# Nanobody variants against bacterial dihydrolipoamide acyltransferase

The target is a bacterial dihydrolipoamide acyltransferase.

Target sequence: MLKEGMNFTQSKVVKESETAAKVASGALEVFSTPMLIAFMESTAFTLAQKELGEGDTTVGISVNIKHLKANLIGDELTCTATLDKIEGKKLDFSVKVFHGETLVGEGEHSRFIVNEEKFLAKLKK

Starting nanobody sequence: QLQLVESGGGLVQAGGSMRLSCAASRNIVLLEMGWHRQAPGKQRELVAKIHNIIEEYADSVKGRFTISRDNTKNTVYLQMNSLKVEDTAVYYCAARRISETDSYWGQGTQVTVSS

A model of the two together, with the target as the first chain:
Amino acid sequence: MLKEGMNFTQSKVVKESETAAKVASGALEVFSTPMLIAFMESTAFTLAQKELGEGDTTVGISVNIKHLKANLIGDELTCTATLDKIEGKKLDFSVKVFHGETLVGEGEHSRFIVNEEKFLAKLKK
Amino acid sequence: QLQLVESGGGLVQAGGSMRLSCAASRNIVLLEMGWHRQAPGKQRELVAKIHNIIEEYADSVKGRFTISRDNTKNTVYLQMNSLKVEDTAVYYCAARRISETDSYWGQGTQVTVSS
């Protein structure tokens, strides 16, 4: 059951495929902002998914973050998502990413609870 | 009921490569998928697992093994490179809903690495 104040933490190592050069979001072989966002979203998604019943999931509706430090391939990053607010089916998260003690990025992310089959059916009309 | 079927095992020389596949009987998008192995006389141990974009590996296989999945085929893979005799084991595919503690298991596929 989802409750405000819940958090979830996970870690990953920066891969070559996640660099700005590889995802075409920039020229340098540094961890890309799109993949930082994906890591943050994955963390919030997993927090919610652990508490949802069969057939339900969440879809992202907004992201507002800052990318504060660059990282190299091989760096280990840790993301924590916190569920700050539940408003009906809307879930508001804060997200933070660290490299050791260094803040790499932070911000806010919102997701909406949906039923998988119903959501996809509406798109396929 | 979720069913898992492993394939791709066999005999391979040390230093060689092998790719295992695990076909699931239903959609795997929301599941944690993984590979475990059991050598004779030893306990089953985690080799690799994948959930969403997060991959985890046992220390003994890091840099040599890669887990991946194709959600459109409901299939998870284990690419094993630079194989060692100590990698000899029965390899099992596992799947788990992230909200649950119990896993579904395949029947296993034998991998034998000869010197």

All structures and binding effects described here are computed predictions, not measurements.

## CDR2 and the surface around target Phe39

The first candidate puts tyrosine in place of Ile54, a CDR2 residue that rests against the target's Gln10, Lys12 and Phe39. As long as this tyrosine is included, the binder is predicted to underperform the template, meaning the best design so far (here, the starting sequence). The variant cannot be placed reliably on the target, so its contacts are unknown. A long aromatic side chain may not fit where the compact isoleucine does.

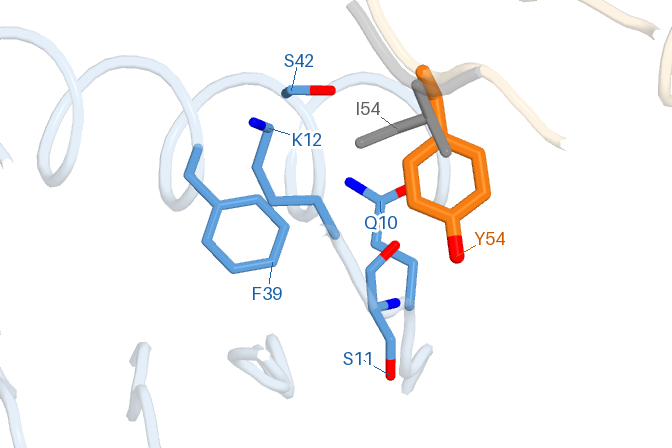
Tyrosine (orange) in place of Ile54 (gray), laid onto the template's pose, with target Gln10, Lys12 and Phe39 among the residues in blue. The close-ups each come from a single predicted structure, whose polar contacts are dashed; the description keeps to bonds found in a majority of the models.

Next comes tryptophan in place of Ile53, which nestles among the target's Lys12, Ala38, Phe39 and Ser42, where a strand meets a helix. The variant is set against the template, and its predicted binding is found to be inferior. No dependable bound arrangement emerges. The indole ring is plausibly too bulky for this spot.

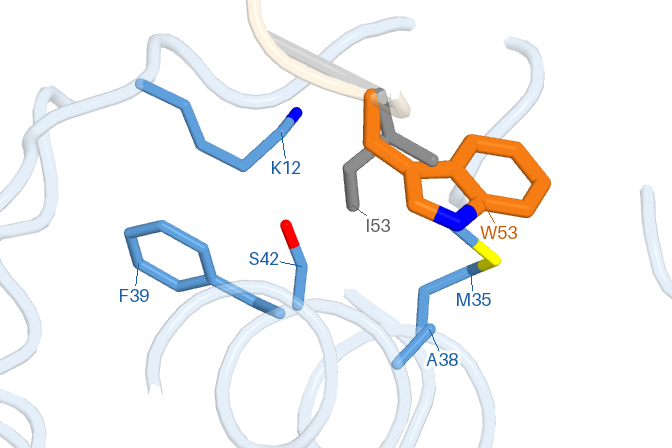
Tryptophan in place of Ile53, laid onto the template's pose, near target Lys12, Ala38, Phe39 and Ser42.

Leucine in place of Ile53 alters the same contact with target Lys12, Ala38, Phe39 and Ser42. This edit is predicted to leave the binder less able to bind the target, and its placement is again uncertain. Leucine matches isoleucine in size and is similarly hydrophobic, but it branches one carbon farther from the backbone. Taken with the tryptophan result, this suggests that the site is sensitive to shape. The template keeps both isoleucines.

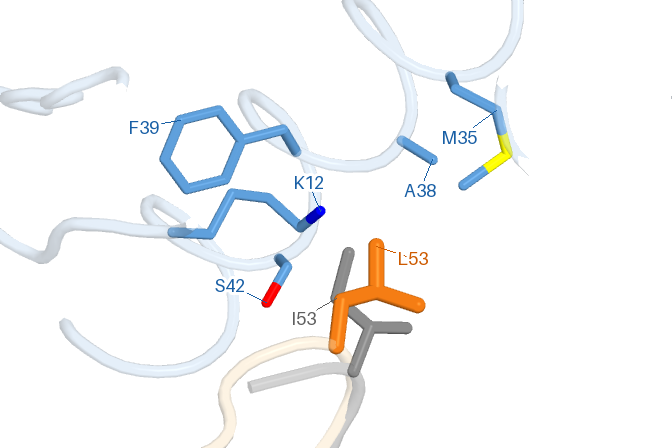
Leucine in place of Ile53, with target Lys12, Met35, Ala38, Phe39 and Ser42.

## CDR2 and CDR3 along target Ser42 to Glu54

In CDR3, a candidate carries aspartate in place of Ser99, which lies against target Lys50. With this edit, binding to the target drops, per model. An acid beside a lysine might seem a natural match, but there is no trustworthy structure of the complex to show a salt bridge. The cost of stripping water from the carboxylate may outweigh any attraction.

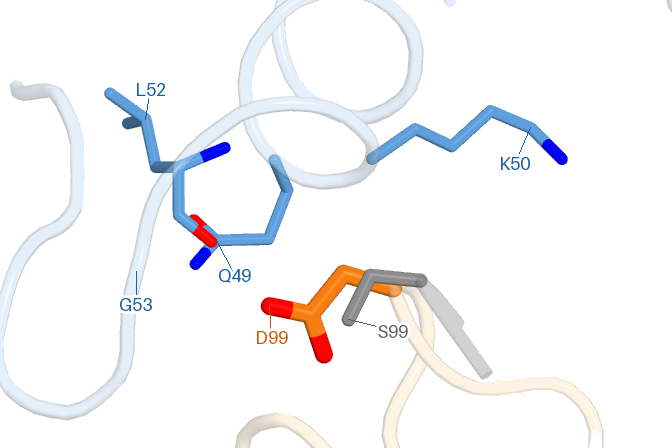
Aspartate in place of Ser99, laid onto the template's pose, beside target Gln49, Lys50 and Leu52.

Serine in place of Asn52 changes a CDR2 residue that hydrogen-bonds to target Ser42. Engineered into the template, the edit tightens predicted binding. The serine makes a hydrogen bond to the same partner, and doing so with a shorter side chain may let the loop settle more comfortably against the helix. Ser52 is carried forward.

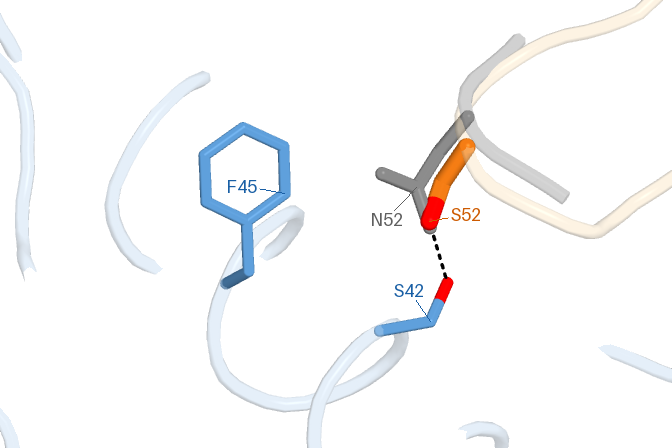
Serine in place of Asn52, with target Ser42 and Phe45.

Glycine in place of Arg97 removes a CDR3 side chain that, in the current template, leans on target Glu54 and forms a salt bridge with it. As long as this glycine is included, the binder is expected to fall far short of the template. Its position on the target is unresolved. Losing the charge pair is a likely cause, and glycine may also make the loop more mobile.

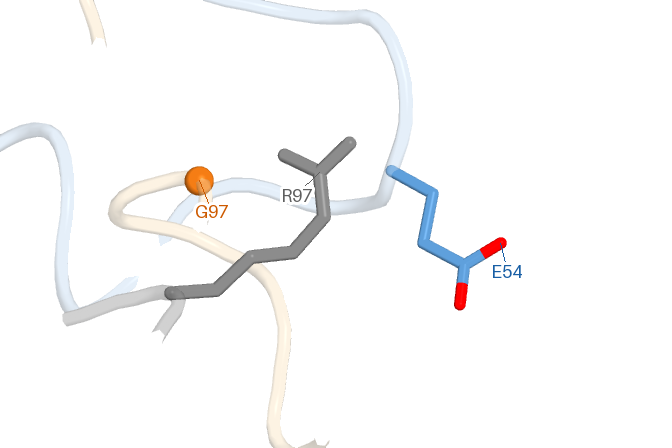
Glycine in place of Arg97, with target Glu54.

## The rim: CDR1 near target Glu116, and the flank of CDR3

The next edit is serine in place of Val29, a CDR1 residue with no consistent target contact. Set against the template, the variant is computed to have superior binding. The serine only grazes target Glu116, which hardly explains the gain. Removing a hydrophobic, branched side chain may simply suit the loop. Ser29 joins the template.

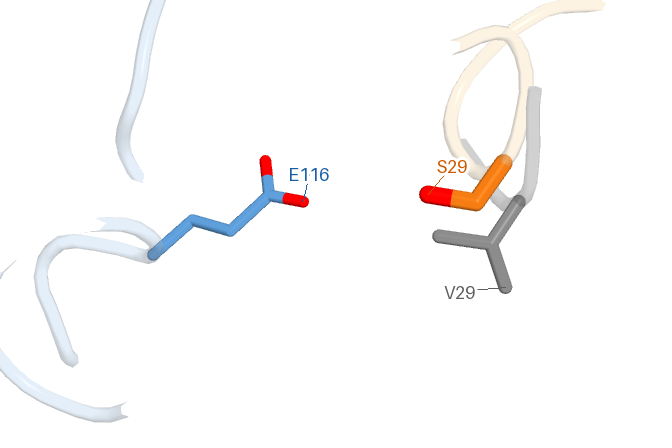
Serine in place of Val29, with target Glu116.

Glutamine in place of Asn27 lengthens a CDR1 side chain that just brushes target Glu116. The edit is predicted to leave the binder about as able to bind as before. Glutamine makes the same glancing contact, so either neutral amide appears acceptable here. The template retains Asn27.

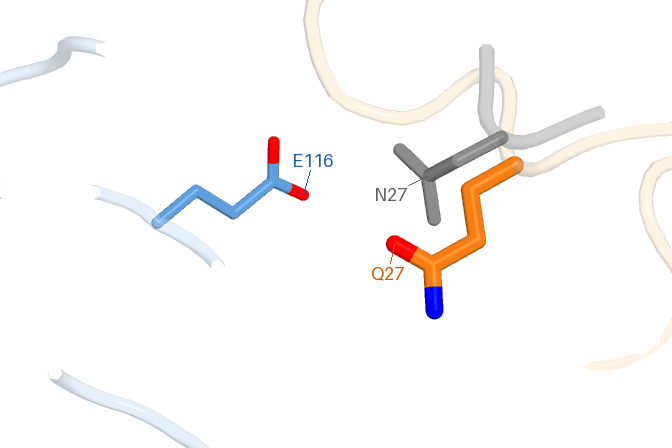
Glutamine in place of Asn27, with target Glu116.

Another candidate has glycine in place of Glu100, a CDR3 residue that makes no lasting contact with the target. When it is tried, modelled binding drops. The glycine does not engage the target either, but the salt bridge between binder Arg97 and target Glu54 disappears. Glu100 may therefore act indirectly, helping the loop hold a shape that presents the arginine to its partner.

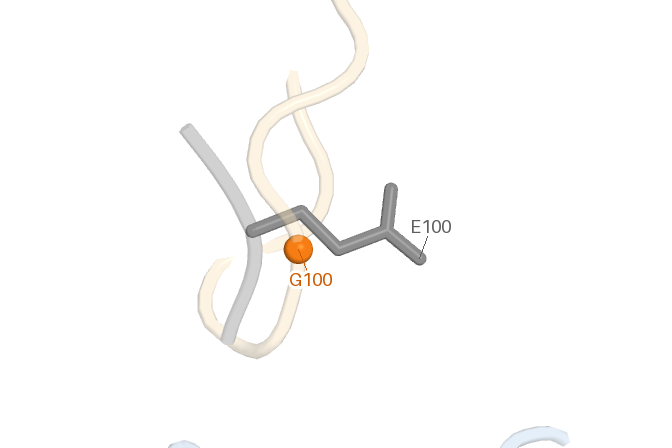
Glycine in place of Glu100, with no target residue near enough to be drawn.

Aspartate in place of Asn27 keeps nearly the same shape at the light contact with target Glu116. Built into the template, the edit greatly loosens predicted binding. The new carboxylate sits close to that of Glu116. Since neutral glutamine is tolerated here, repulsion between like charges is the probable cause. Even a position that contributes little contact can be costly when its charge changes.

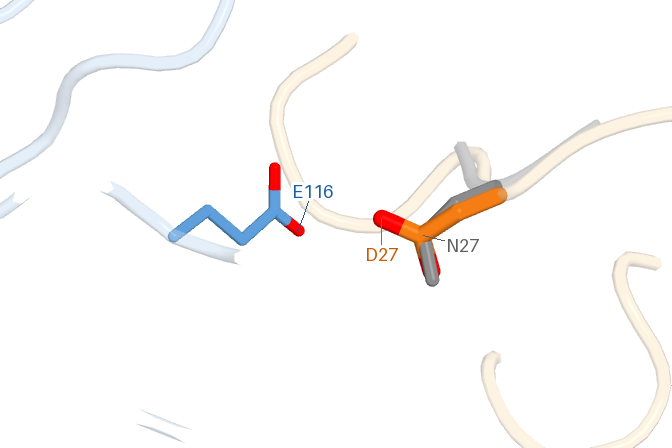
Aspartate in place of Asn27, with target Glu116.

## CDR2 and CDR3 opposite target Thr46, Lys50 and Glu54

In CDR2, asparagine in place of His51 replaces a ring that rests on target Thr46. Compared with the template, this candidate shows inferior predicted binding. The asparagine forms a hydrogen bond to Thr46, but this apparently does not make up for the ring's packing. Polar groups must give up bonds to water in order to pair, so a new hydrogen bond need not be a net gain.

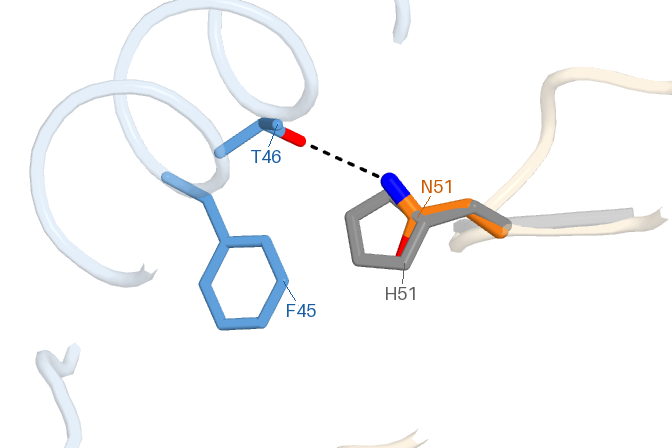
Asparagine in place of His51, with target Phe45 and Thr46.

Glutamate in place of Ile98 changes the CDR3 residue that lies along target Gln49 and Lys50. The edit is expected to leave the binder much less able to bind. Glutamate still touches Lys50 and forms a salt bridge with it, but the Gln49 contact is gone. Glutamine and lysine have nonpolar stems beneath their polar tips, and covering these with isoleucine is probably worth more than the charge pair.

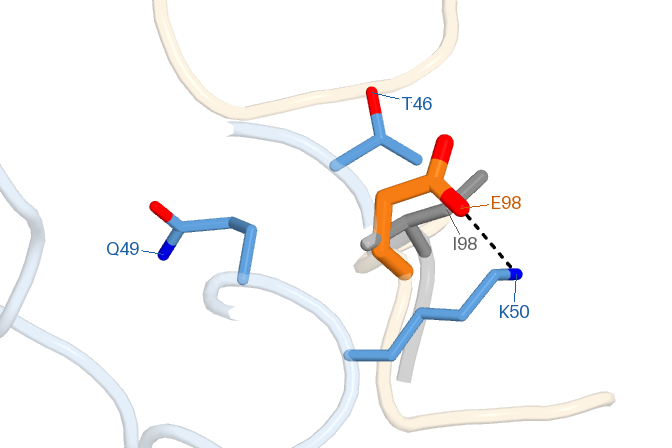
Glutamate in place of Ile98, with target Thr46, Gln49 and Lys50.

Lysine in place of Arg97 offers a different positive group where arginine forms its salt bridge with target Glu54. With lysine there, binding falls, according to the model. The salt bridge persists, so the contacts alone do not explain the result. Arginine's longer reach and broad, flat guanidinium group may give a better pairing geometry.

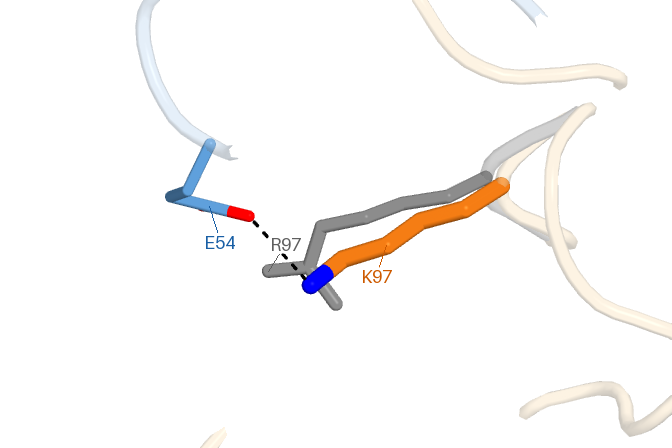
Lysine in place of Arg97, with target Glu54.

The next candidate has aspartate in place of His51, the ring that meets target Thr46. Engineered into the template, this edit sharply weakens computed binding, and no reliable binding geometry is obtained. Aspartate lacks the ring, as asparagine does, and also brings a charge toward target Phe45 and Thr46, neither of which can balance it. That could account for the larger loss. None of the edits in this section enters the template.

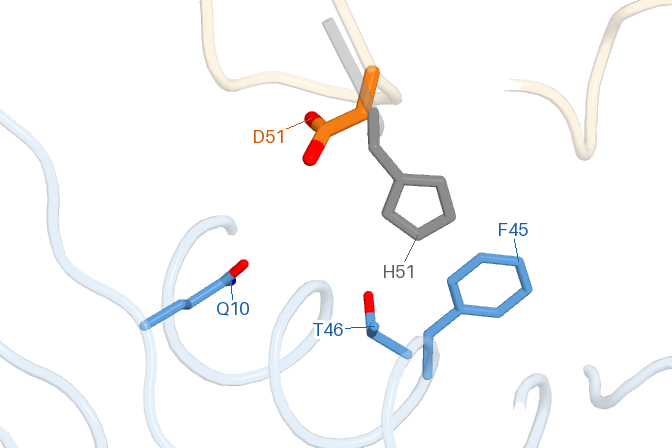
Aspartate in place of His51, with target Gln10, Phe45 and Thr46.

## The CDR1 rim and the target helix from Ser42 to Lys50

Glycine in place of Ser29 removes the CDR1 side chain that skims target Glu116. As long as this glycine is included, the binder is predicted to track the template closely. Glycine has no persistent target contact, which suggests that serine's advantage over valine comes from the absence of valine more than from touching Glu116. The template keeps Ser29.

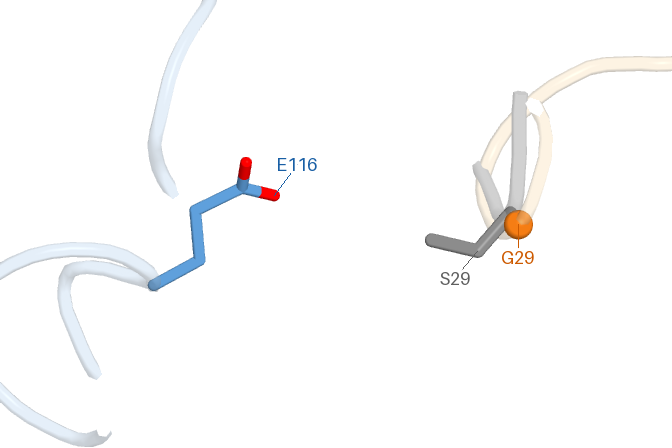
Glycine in place of Ser29, with target Glu116.

Valine in place of Ser52 puts a nonpolar side chain where serine hydrogen-bonds to target Ser42. The variant is set against the template, and its modelled binding proves inferior. Valine presses against target Ser42 and Phe45, but the hydrogen bond is lost, and neighbouring binder Ile53 loses contact with target Ala38. The branched side chain may nudge the loop out of position. A residue that is both small and able to hydrogen-bond seems to fit best.

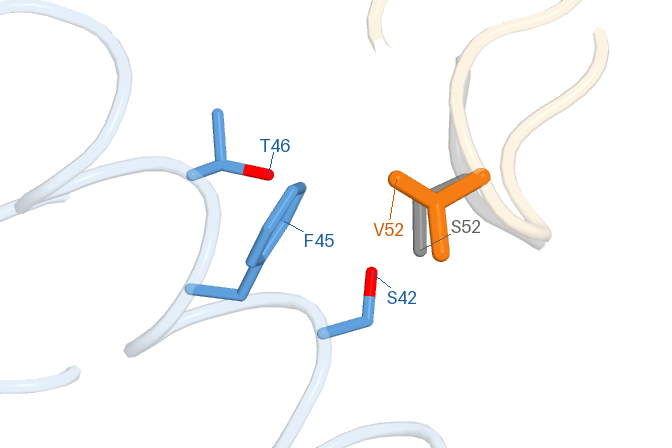
Valine in place of Ser52, with target Ser42, Phe45 and Thr46.

Threonine in place of Ser99 adds a methyl group to the CDR3 residue beside target Lys50. This is predicted to leave the binder less able to bind the target. Threonine still lies against Lys50, so the contacts offer no clear reason. With aspartate also disfavored, the position may have little tolerance for anything larger than serine, which stays in the template.

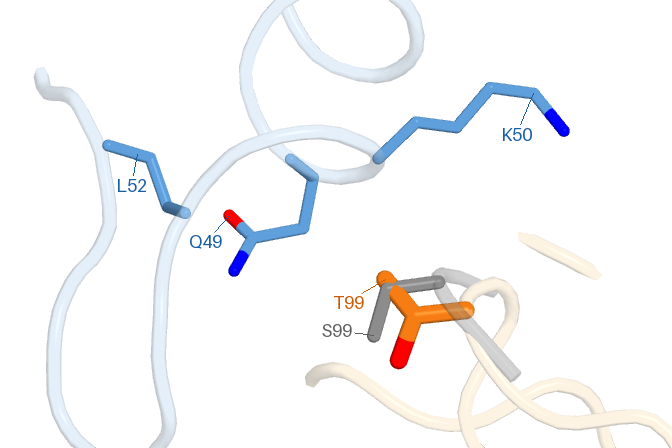
Threonine in place of Ser99, with target Gln49, Lys50 and Leu52.

Phenylalanine in place of His51 exchanges the polar ring on target Thr46 for a nonpolar one. With this edit, binding to the target rises, per model. Phenylalanine keeps the Thr46 contact and also reaches target Phe45. A somewhat larger, more hydrophobic ring probably covers this face of the helix better, consistent with the losses for the smaller, polar asparagine and aspartate. Phe51 is carried forward.

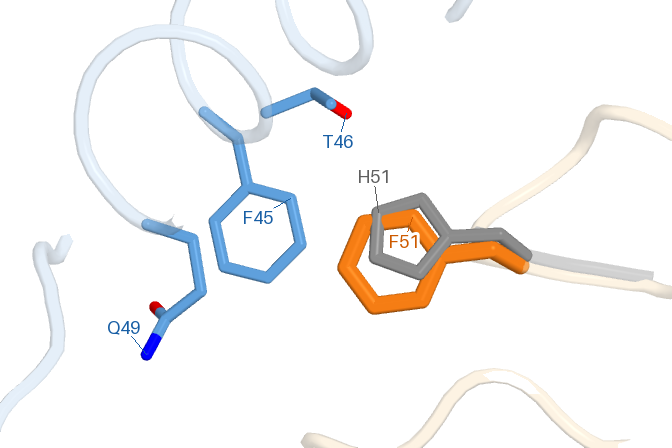
Phenylalanine in place of His51, with target Phe45, Thr46 and Gln49.

## The whole interface

The best design of the series has serine in place of Val29, phenylalanine in place of His51 and serine in place of Asn52. Its predicted binding is far better than that of the starting nanobody, and its interface is modelled with confidence.

Final sequence: QLQLVESGGGLVQAGGSMRLSCAASRNISLLEMGWHRQAPGKQRELVAKIFSIIEEYADSVKGRFTISRDNTKNTVYLQMNSLKVEDTAVYYCAARRISETDSYWGQGTQVTVSS

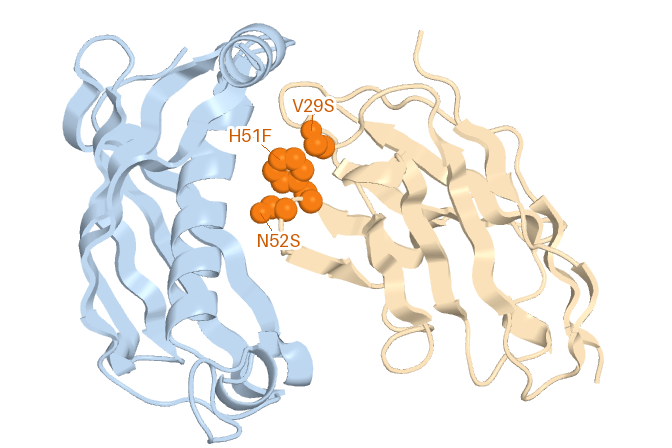
The final complex, with the target in pale blue, the binder in pale orange and the side chains that differ from the start as orange spheres.

The predictions favor a binder whose CDR2 fits closely against the target's helix and the adjacent strand. Binder position 51 does best with a hydrophobic aromatic ring over target Phe45 and Thr46, and position 52 with a small serine that hydrogen-bonds to target Ser42. Isoleucine is preferred at binder positions 53 and 54, around target Lys12 and Phe39. Binder Leu30 also contacts target Phe45 and Thr57, and binder Glu55 forms a salt bridge with target Lys15, though no candidate tests either position.

In CDR3, the predictions favor arginine at position 97 to pair with target Glu54, isoleucine at 98 along target Gln49 and Lys50, and serine at 99. Binder Glu100 appears worth keeping for its indirect support of the arginine. In CDR1, serine or glycine suits position 29, and a neutral amide suits position 27.

The predicted liabilities are acidic side chains at binder positions 27, 51, 98 and 99, large aromatics at 53 and 54, and glycine at 97 or 100. Even conservative edits at 53, 97 and 99 are disfavored. So is trading packing for a polar bond at 51 or 98, or trading the hydrogen bond for nonpolar bulk at 52.